User: The target is a P27 family phage terminase small subunit: MEEITKWADLKKSSSYKQKRGKIKNSLLRYLDANNAKKEPFTDMVEQYMTLWDTFNQLGIDIARRGVSVNGTHGLKKNDSVPEQQKTNKQMMSILAYLGMNPENLPPPEGDDDDDTI
The starting design is an antibody Fv: VH: QVQLQQSGPRLVRPSQTLSLTCAISGDSVATSNLYWSWIRQSPSRGLEWLGRTINAYKWYNDYAVSVKSRITVNPDTSRNQFTLQLNSVTPEDTALYYCARTPNEGSISLSTGLAYWGQGTLVTVSS VL: QSALTQPASVSGSPGQSITISCTGTSSDVENLKYVNWYQQHPDKAPKVLLYEVSKRLSGVSSRFSGSKSGNTASLTISGLQAEDQADYHCSSINSGGEIVFGGGTKLTVL

Modelled complex:
Amino acid sequence: MEEITKWADLKKSSSYKQKRGKIKNSLLRYLDANNAKKEPFTDMVEQYMTLWDTFNQLGIDIARRGVSVNGTHGLKKNDSVPEQQKTNKQMMSILAYLGMNPENLPPPEGDDDDDTI
Amino acid sequence: QVQLQQSGPRLVRPSQTLSLTCAISGDSVATSNLYWSWIRQSPSRGLEWLGRTINAYKWYNDYAVSVKSRITVNPDTSRNQFTLQLNSVTPEDTALYYCARTPNEGSISLSTGLAYWGQGTLVTVSS
Amino acid sequence: QSALTQPASVSGSPGQSITISCTGTSSDVENLKYVNWYQQHPDKAPKVLLYEVSKRLSGVSSRFSGSKSGNTASLTISGLQAEDQADYHCSSINSGGEIVFGGGTKLTVL
């Protein structure tokens, strides 16, 4: 039994892939409901998913090394912390452009467990 | 203030290519997430959206199905303009042609609005 | 025929309110997405009045209001004035993601 502490292992895990798929499909369904499931909006969804991967990769580094790391002259800030914040800002900017509002989010699409249609 | 100034020929023969230019001042054609569109208007068809281009991380084009096989919309960042080319024209392509841009705020809903318009160019297609 | 149907003409007297309808005629424009309204005076380019059904752009009079019910959007002009005499166009996004316009409505102020 191994704890996932590496990005390479996390991105291959079935739970990560499944959650990633659910997020992407929710965004694509929202676009479809608004007659916008086409370029450039579908590419913006791909960009969002790439940023989401980057956010999680940076999260793994922060979990492993903490918010402070050893530098030449003592402790310094882990650069993954500000980069994760920048990544999150870009993700929120894409959602805002697409018009995603929590109240207007399309219903989640599950594989076998969504029977509330 | 953003201004769109159109230029191009007013008479085109059938089977030739209609080419129009929309020169932009007060903003850049390369501004992210703004759609630049071509629209035409005729008595028989009313207003028709023909196609558009957008700079969103890269350049994208979007064309109306009715003209997709004949249309090209190109940005030209060095001249701060965008162009329409419509190949193989017929008399049914006779119309008043407009260029237009979306509002300053970029979003899906605003990307459907045409807030800034050129002055219009009446193009006649006849022998 | 046109994907969006508007009445060909409407008329009203100064001070009255009038309403112009815009109705989707096919499954392609079902439940009208992103309805915009344009005013066009003779020999001029269209001017956007409303976007997203009811939102006014800056500088547009509050006399112009919009609503939608099902597959019909409406533009209402209250306190009708002579300068409101123009053509009015609605637009929407069809299922293919294309901008489509209604046939236009000529408003006459009597």
How does it sit on the target?

Reply: All structures and binding outcomes here are predictions from modelled complexes, not measurements. H: and L: mark the binder's heavy and light chains, each numbered sequentially; unprefixed residues are the target's.

In CDR-H3, H:Ile108 rests against Ala36, Phe41 and Leu98 and shares a backbone hydrogen bond with Tyr97, which also meets H:Asn33 of CDR-H1. In CDR-H2, H:Tyr60 lies along Glu39, Pro40 and Asp43, hydrogen bonding to the last. Framework H:Asp62 forms a salt bridge with Lys38.

In CDR-L1, L:Lys33 contacts Asn35, while L:Tyr34 touches and hydrogen bonds to Asn34. CDR-L3 uses its backbone to bond to a target loop: L:Ile93 and L:Asn94 to Asn35, and L:Gly96 to Lys38.

User: Does H:Y57H/L:I93V weaken or strengthen the grip on the target?

Reply: It strengthens the predicted grip, and this variant becomes the parent sequence. H:Tyr57 in CDR-H2 has no steady contact, whereas histidine hydrogen bonds to Gln47. L:Val93 keeps the backbone bond to Asn35. The new polar contact may explain the gain, though neither change is tested alone. Nearby, L:Lys33 gains contact with Asn34, and L:Tyr34 loses its hydrogen bond.

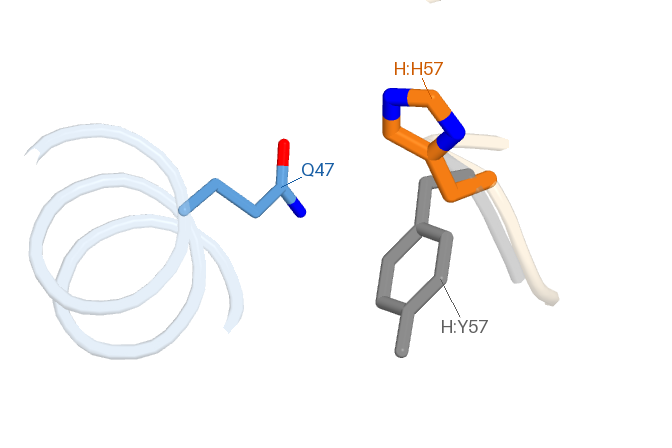
H:Y57H beside Gln47, with the old side chain gray, the new one orange and the target blue. Each close-up shows one of several predicted models, with close polar atoms joined by dashes; the description keeps to bonds found in a majority of the models.

User: Can you tell me whether H:S107W/L:K33R improves or worsens binding?

Reply: It worsens predicted binding greatly. In the parent sequence, H:Ser107 of CDR-H3 grazes Tyr97, and L:Lys33 contacts Asn34 and Asn35 while bonding to the Ala33 backbone. The variant has no reliable pose. Arginine keeps the charge, so tryptophan's bulk is a plausible but unproven cause.

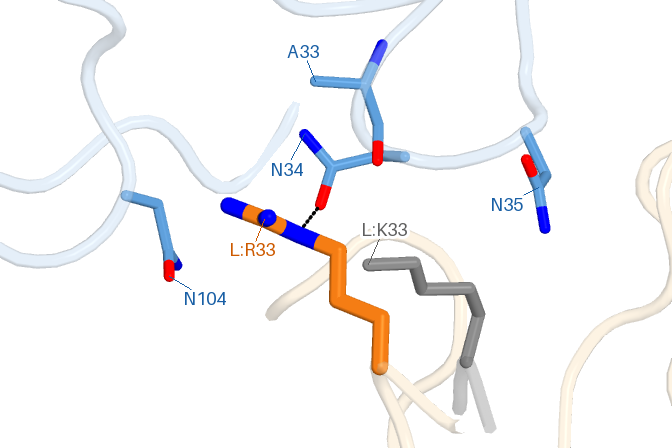
L:K33R with Ala33, Asn34, Asn35 and Asn104.

User: H:S107Y/H:S111H/L:S95Y: keep or toss, binding-wise?

Reply: Toss; modelled binding is far worse. These serines only brush the target: H:Ser107 at Tyr97, H:Ser111 at Phe41 and Tyr97, and L:Ser95 at Asn35. Three rings may crowd the interface, but the variant cannot be placed with confidence.

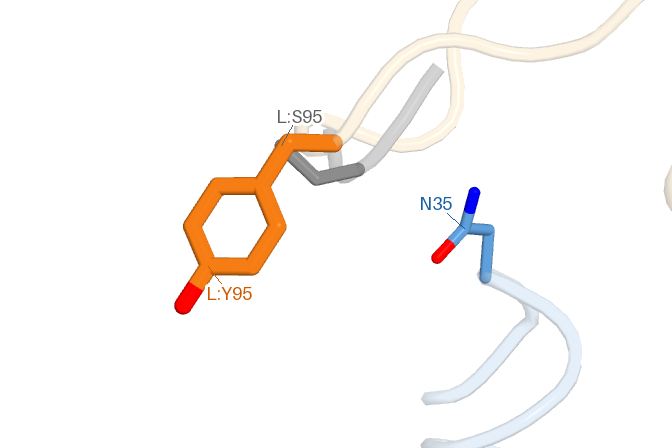
L:S95Y near Asn35, overlaid on the parent's pose.

User: Does H:S107F/L:S95T loosen or tighten the hold?

Reply: It loosens the predicted hold sharply. Phenylalanine presses on Tyr97 and threonine on Asn35, where the serines hardly reach, but the binder shifts. Despite gains such as H:Tyr60 meeting Met44, H:Ile108 loses Ala36 and Phe41, and H:Tyr60 loses Glu39. The added contacts seem to displace more valuable ones.

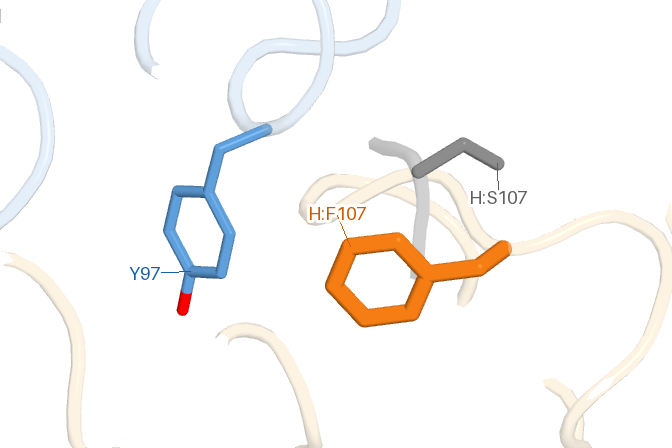
H:S107F beside Tyr97, with the parent laid onto the variant's pose.

User: Is binding better or worse with H:K58H/H:Y60K?

Reply: Far worse, by prediction, with no dependable pose. H:Lys58 in CDR-H2 only skims Asp43, while H:Tyr60 both packs and hydrogen bonds there. Lysine might seem suited to Glu39 and Asp43, but charge probably cannot replace a ring lying against Pro40.

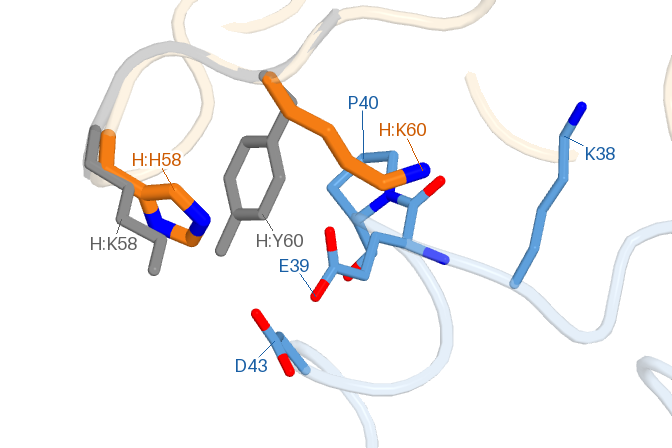
H:K58H/H:Y60K with Lys38, Glu39, Pro40 and Asp43, overlaid on the parent's pose.

User: Keep or toss H:I108D/L:V93A/L:S95D?

Reply: Toss; computed binding falls steeply, and no convincing pose emerges. Aspartate would put a charge where H:Ile108 meets nonpolar Ala36, Phe41 and Leu98, which is likely costly. The light-chain changes could also disturb the loop at Asn35, which L:Val93 bonds to and L:Ser95 grazes.

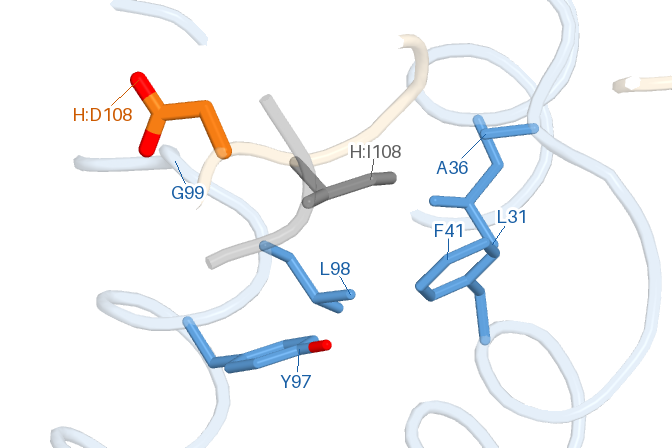
H:I108D among Ala36, Phe41, Tyr97 and Leu98, overlaid on the parent's pose.

User: Is the grip weaker or stronger with H:N33I/H:Y60D/H:I108D?

Reply: Much weaker, as modelled. The changes replace H:Asn33 against Tyr97, H:Tyr60 against Glu39 and Asp43, and H:Ile108 against the hydrophobic patch. The new placement is uncertain, but one aspartate would presumably face like charges and the other lose its surrounding water.

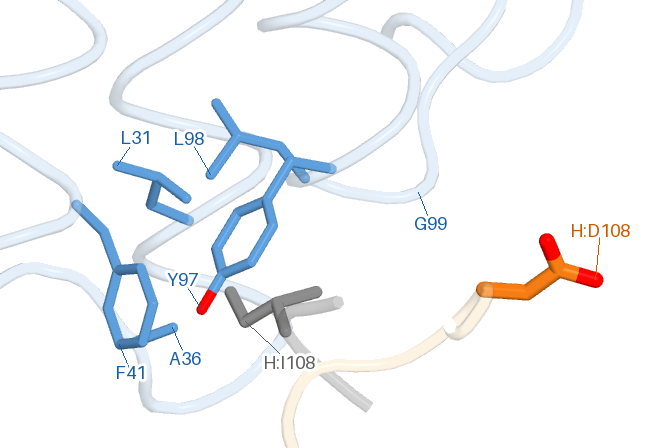
H:I108D in the parent's pose, with Leu31, Ala36, Phe41 and Leu98.

User: Does H:I54W/H:H57R/L:Y34H improve or worsen binding?

Reply: It worsens predicted binding severely. H:Ile54 in CDR-H2 lightly touches Pro40 and Tyr97, H:His57 bonds to Gln47, and L:Tyr34 leans on Asn34. The larger heavy-chain residues may not fit, though without a trustworthy pose the cause stays open.

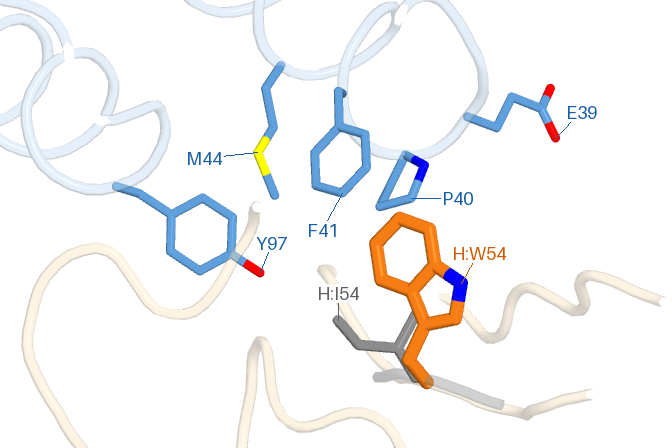
H:I54W near Pro40, Phe41, Met44 and Tyr97, overlaid on the parent's pose.

User: H:G106E/H:I108L: keep or toss?

Reply: Toss; expected binding is far poorer. H:Gly106 grazes Tyr97, but glutamate finds no steady partner. The binder shifts, and H:Leu108 lacks isoleucine's hydrophobic contacts, its backbone bonding to Gly99 instead of Tyr97. Other heavy-chain residues gather on Tyr97, while H:Tyr60 loses its bond to Asp43. Losing glycine's flexibility may reshape CDR-H3.

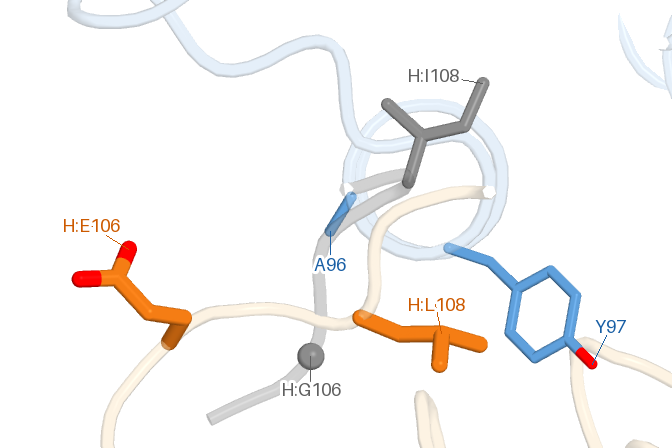
H:G106E/H:I108L near Ala96 and Tyr97, with the parent laid onto the variant's pose.

User: Does H:Y35W/H:Y60E/H:S111T weaken or strengthen the hold?

Reply: It weakens the modelled hold greatly, leaving the pose unresolved. H:Tyr35 in CDR-H1 and H:Ser111 make only glancing contacts around Phe41, where larger residues may crowd. Glutamate would also replace the H:Tyr60 ring with a negative charge beside Glu39 and Asp43.

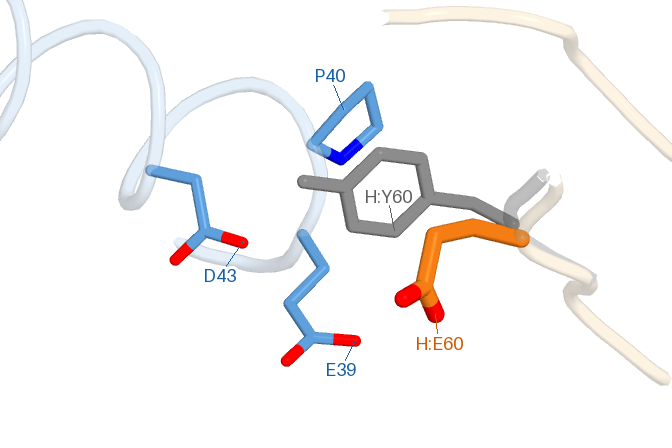
H:Y60E with Glu39, Pro40 and Asp43, overlaid on the parent's pose.

User: Does H:H57F/H:T102S/L:V93I help or hurt binding?

Reply: It hurts predicted binding badly, and no pose is reliable. Phenylalanine cannot make histidine's hydrogen bond to Gln47. Yet H:Thr102 in CDR-H3 has no steady contact, and L:Ile93 bonds to Asn35 in the starting design just as valine does, so contacts do not explain so large a drop.

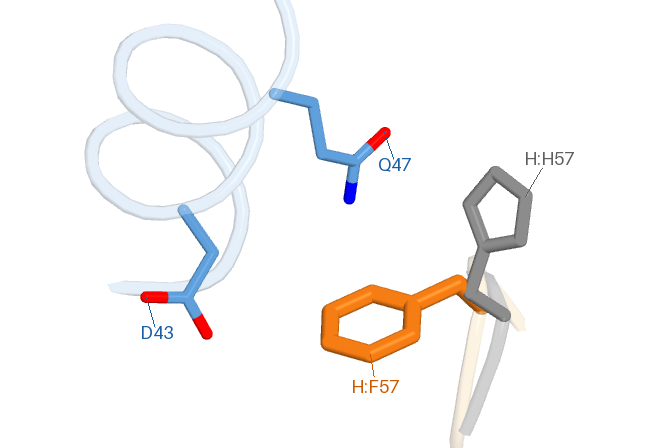
H:H57F near Asp43 and Gln47, overlaid on the parent's pose.

User: For binding, keep or toss H:A56M/H:H57Y/H:I108L?

Reply: Keep; predicted binding improves, making this the parent sequence. Where H:Ala56 barely reaches Pro40 and Met44, methionine packs against both and Tyr97. H:Tyr57 trades histidine's hydrogen bond for packing along Asp43, Met44 and Gln47, and H:Leu108 retains isoleucine's contacts. L:Tyr34 regains its bond to Asn34 as L:Lys33 loses contact there. Methionine's flexible, nonpolar chain plausibly fills a gap between two target helices, though its contribution is not isolated.

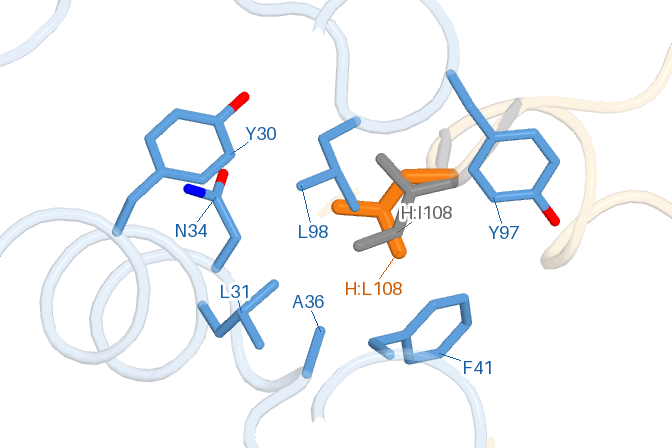
H:I108L among Ala36, Phe41, Tyr97 and Leu98.

User: Does H:Y57I/H:Y60H loosen or tighten the grip?

Reply: It loosens the computed grip drastically. The two tyrosines cover the target from Glu39 to Gln47, and both touch Asp43. Smaller side chains probably cannot span that surface, although the variant gives no credible pose to inspect.

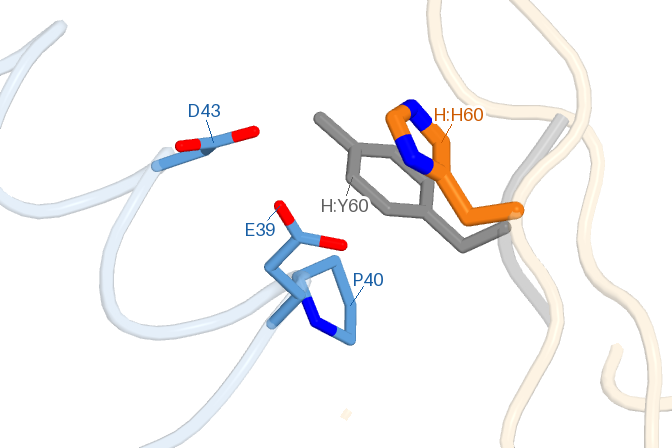
H:Y60H with Glu39, Pro40 and Asp43, overlaid on the parent's pose.

User: Does binding improve or worsen with H:Y57T/H:Y60M/H:S107I?

Reply: It is predicted to worsen greatly, with placement uncertain. Both rings beside Asp43 disappear, and methionine has no hydroxyl to bond with it. Isoleucine may also crowd the spot where H:Ser107 brushes Tyr97.

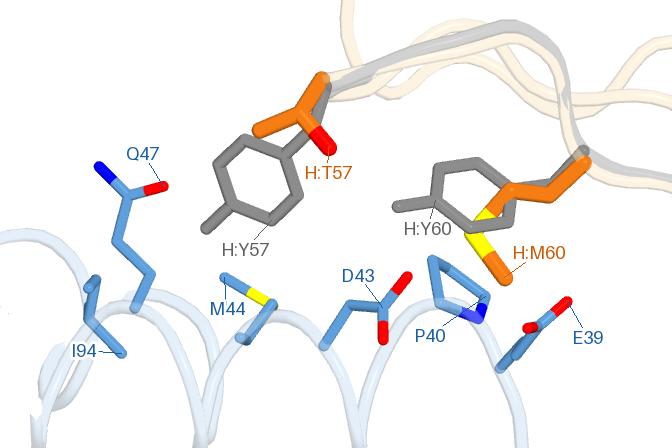
H:Y57T/H:Y60M near Pro40, Asp43, Met44 and Gln47, overlaid on the parent's pose.

User: H:N33G/H:Y60F: keep or toss?

Reply: Toss; modelled binding worsens. Glycine swaps asparagine's packing on Tyr97 for a backbone hydrogen bond. Phenylalanine still lies on Glu39, Pro40 and Asp43 but cannot hydrogen bond to Asp43, and H:Tyr57 loses Met44. Keeping the six-membered ring may explain why this loss is milder than in other variants replacing H:Tyr60.

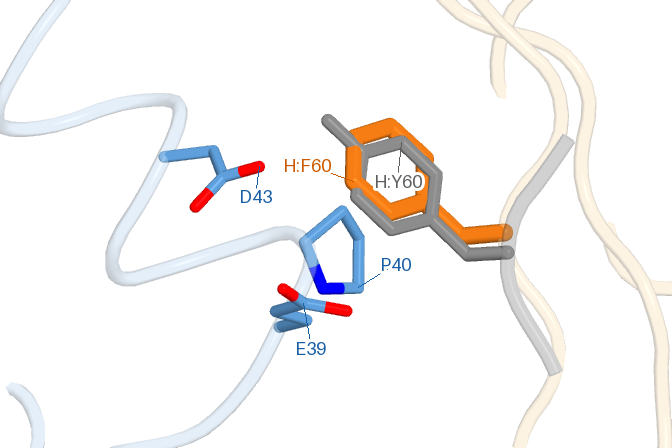
H:Y60F with Glu39, Pro40 and Asp43.

User: Which design ranks best, and what does this target want?

Reply: The best carries H:A56M/H:I108L/L:I93V, with H:Tyr57 as at the start: VH: QVQLQQSGPRLVRPSQTLSLTCAISGDSVATSNLYWSWIRQSPSRGLEWLGRTINMYKWYNDYAVSVKSRITVNPDTSRNQFTLQLNSVTPEDTALYYCARTPNEGSLSLSTGLAYWGQGTLVTVSS VL: QSALTQPASVSGSPGQSITISCTGTSSDVENLKYVNWYQQHPDKAPKVLLYEVSKRLSGVSSRFSGSKSGNTASLTISGLQAEDQADYHCSSVNSGGEIVFGGGTKLTVL

Its predicted binding is far better than the starting design's, and its interface is modelled with moderate confidence.

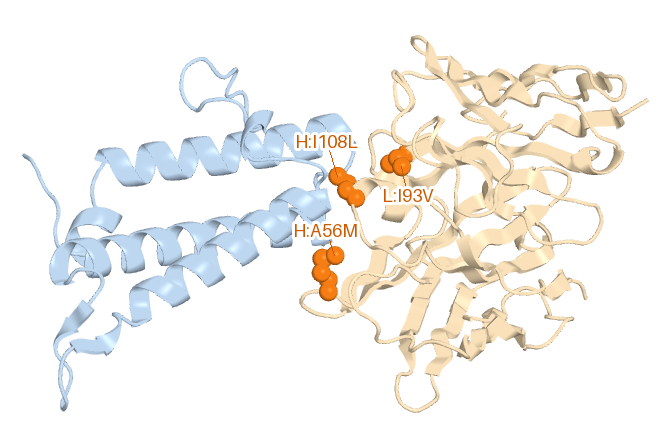
The final complex, with the target pale blue, the binder pale orange and side chains differing from the start as orange spheres.

The predictions favor a branched hydrophobic residue at H:108, leucine or isoleucine, against Ala36, Phe41 and Leu98, and tyrosine at H:60, offering a ring to Pro40 and a hydroxyl to Asp43. They also favor H:Met56 together with H:Tyr57, covering the surface around Met44. Around this core, H:Asn33 meets Tyr97, H:Tyr35 meets Phe41, H:Asp62 pairs with Lys38, and the light chain hydrogen bonds to Ala33, Asn34, Asn35 and Lys38.

They disfavor variants that replace H:Tyr60, put aspartate at H:108, or add bulk at H:Gly106 or H:Ser107. Because every variant combines changes, these preferences for individual positions remain inferences.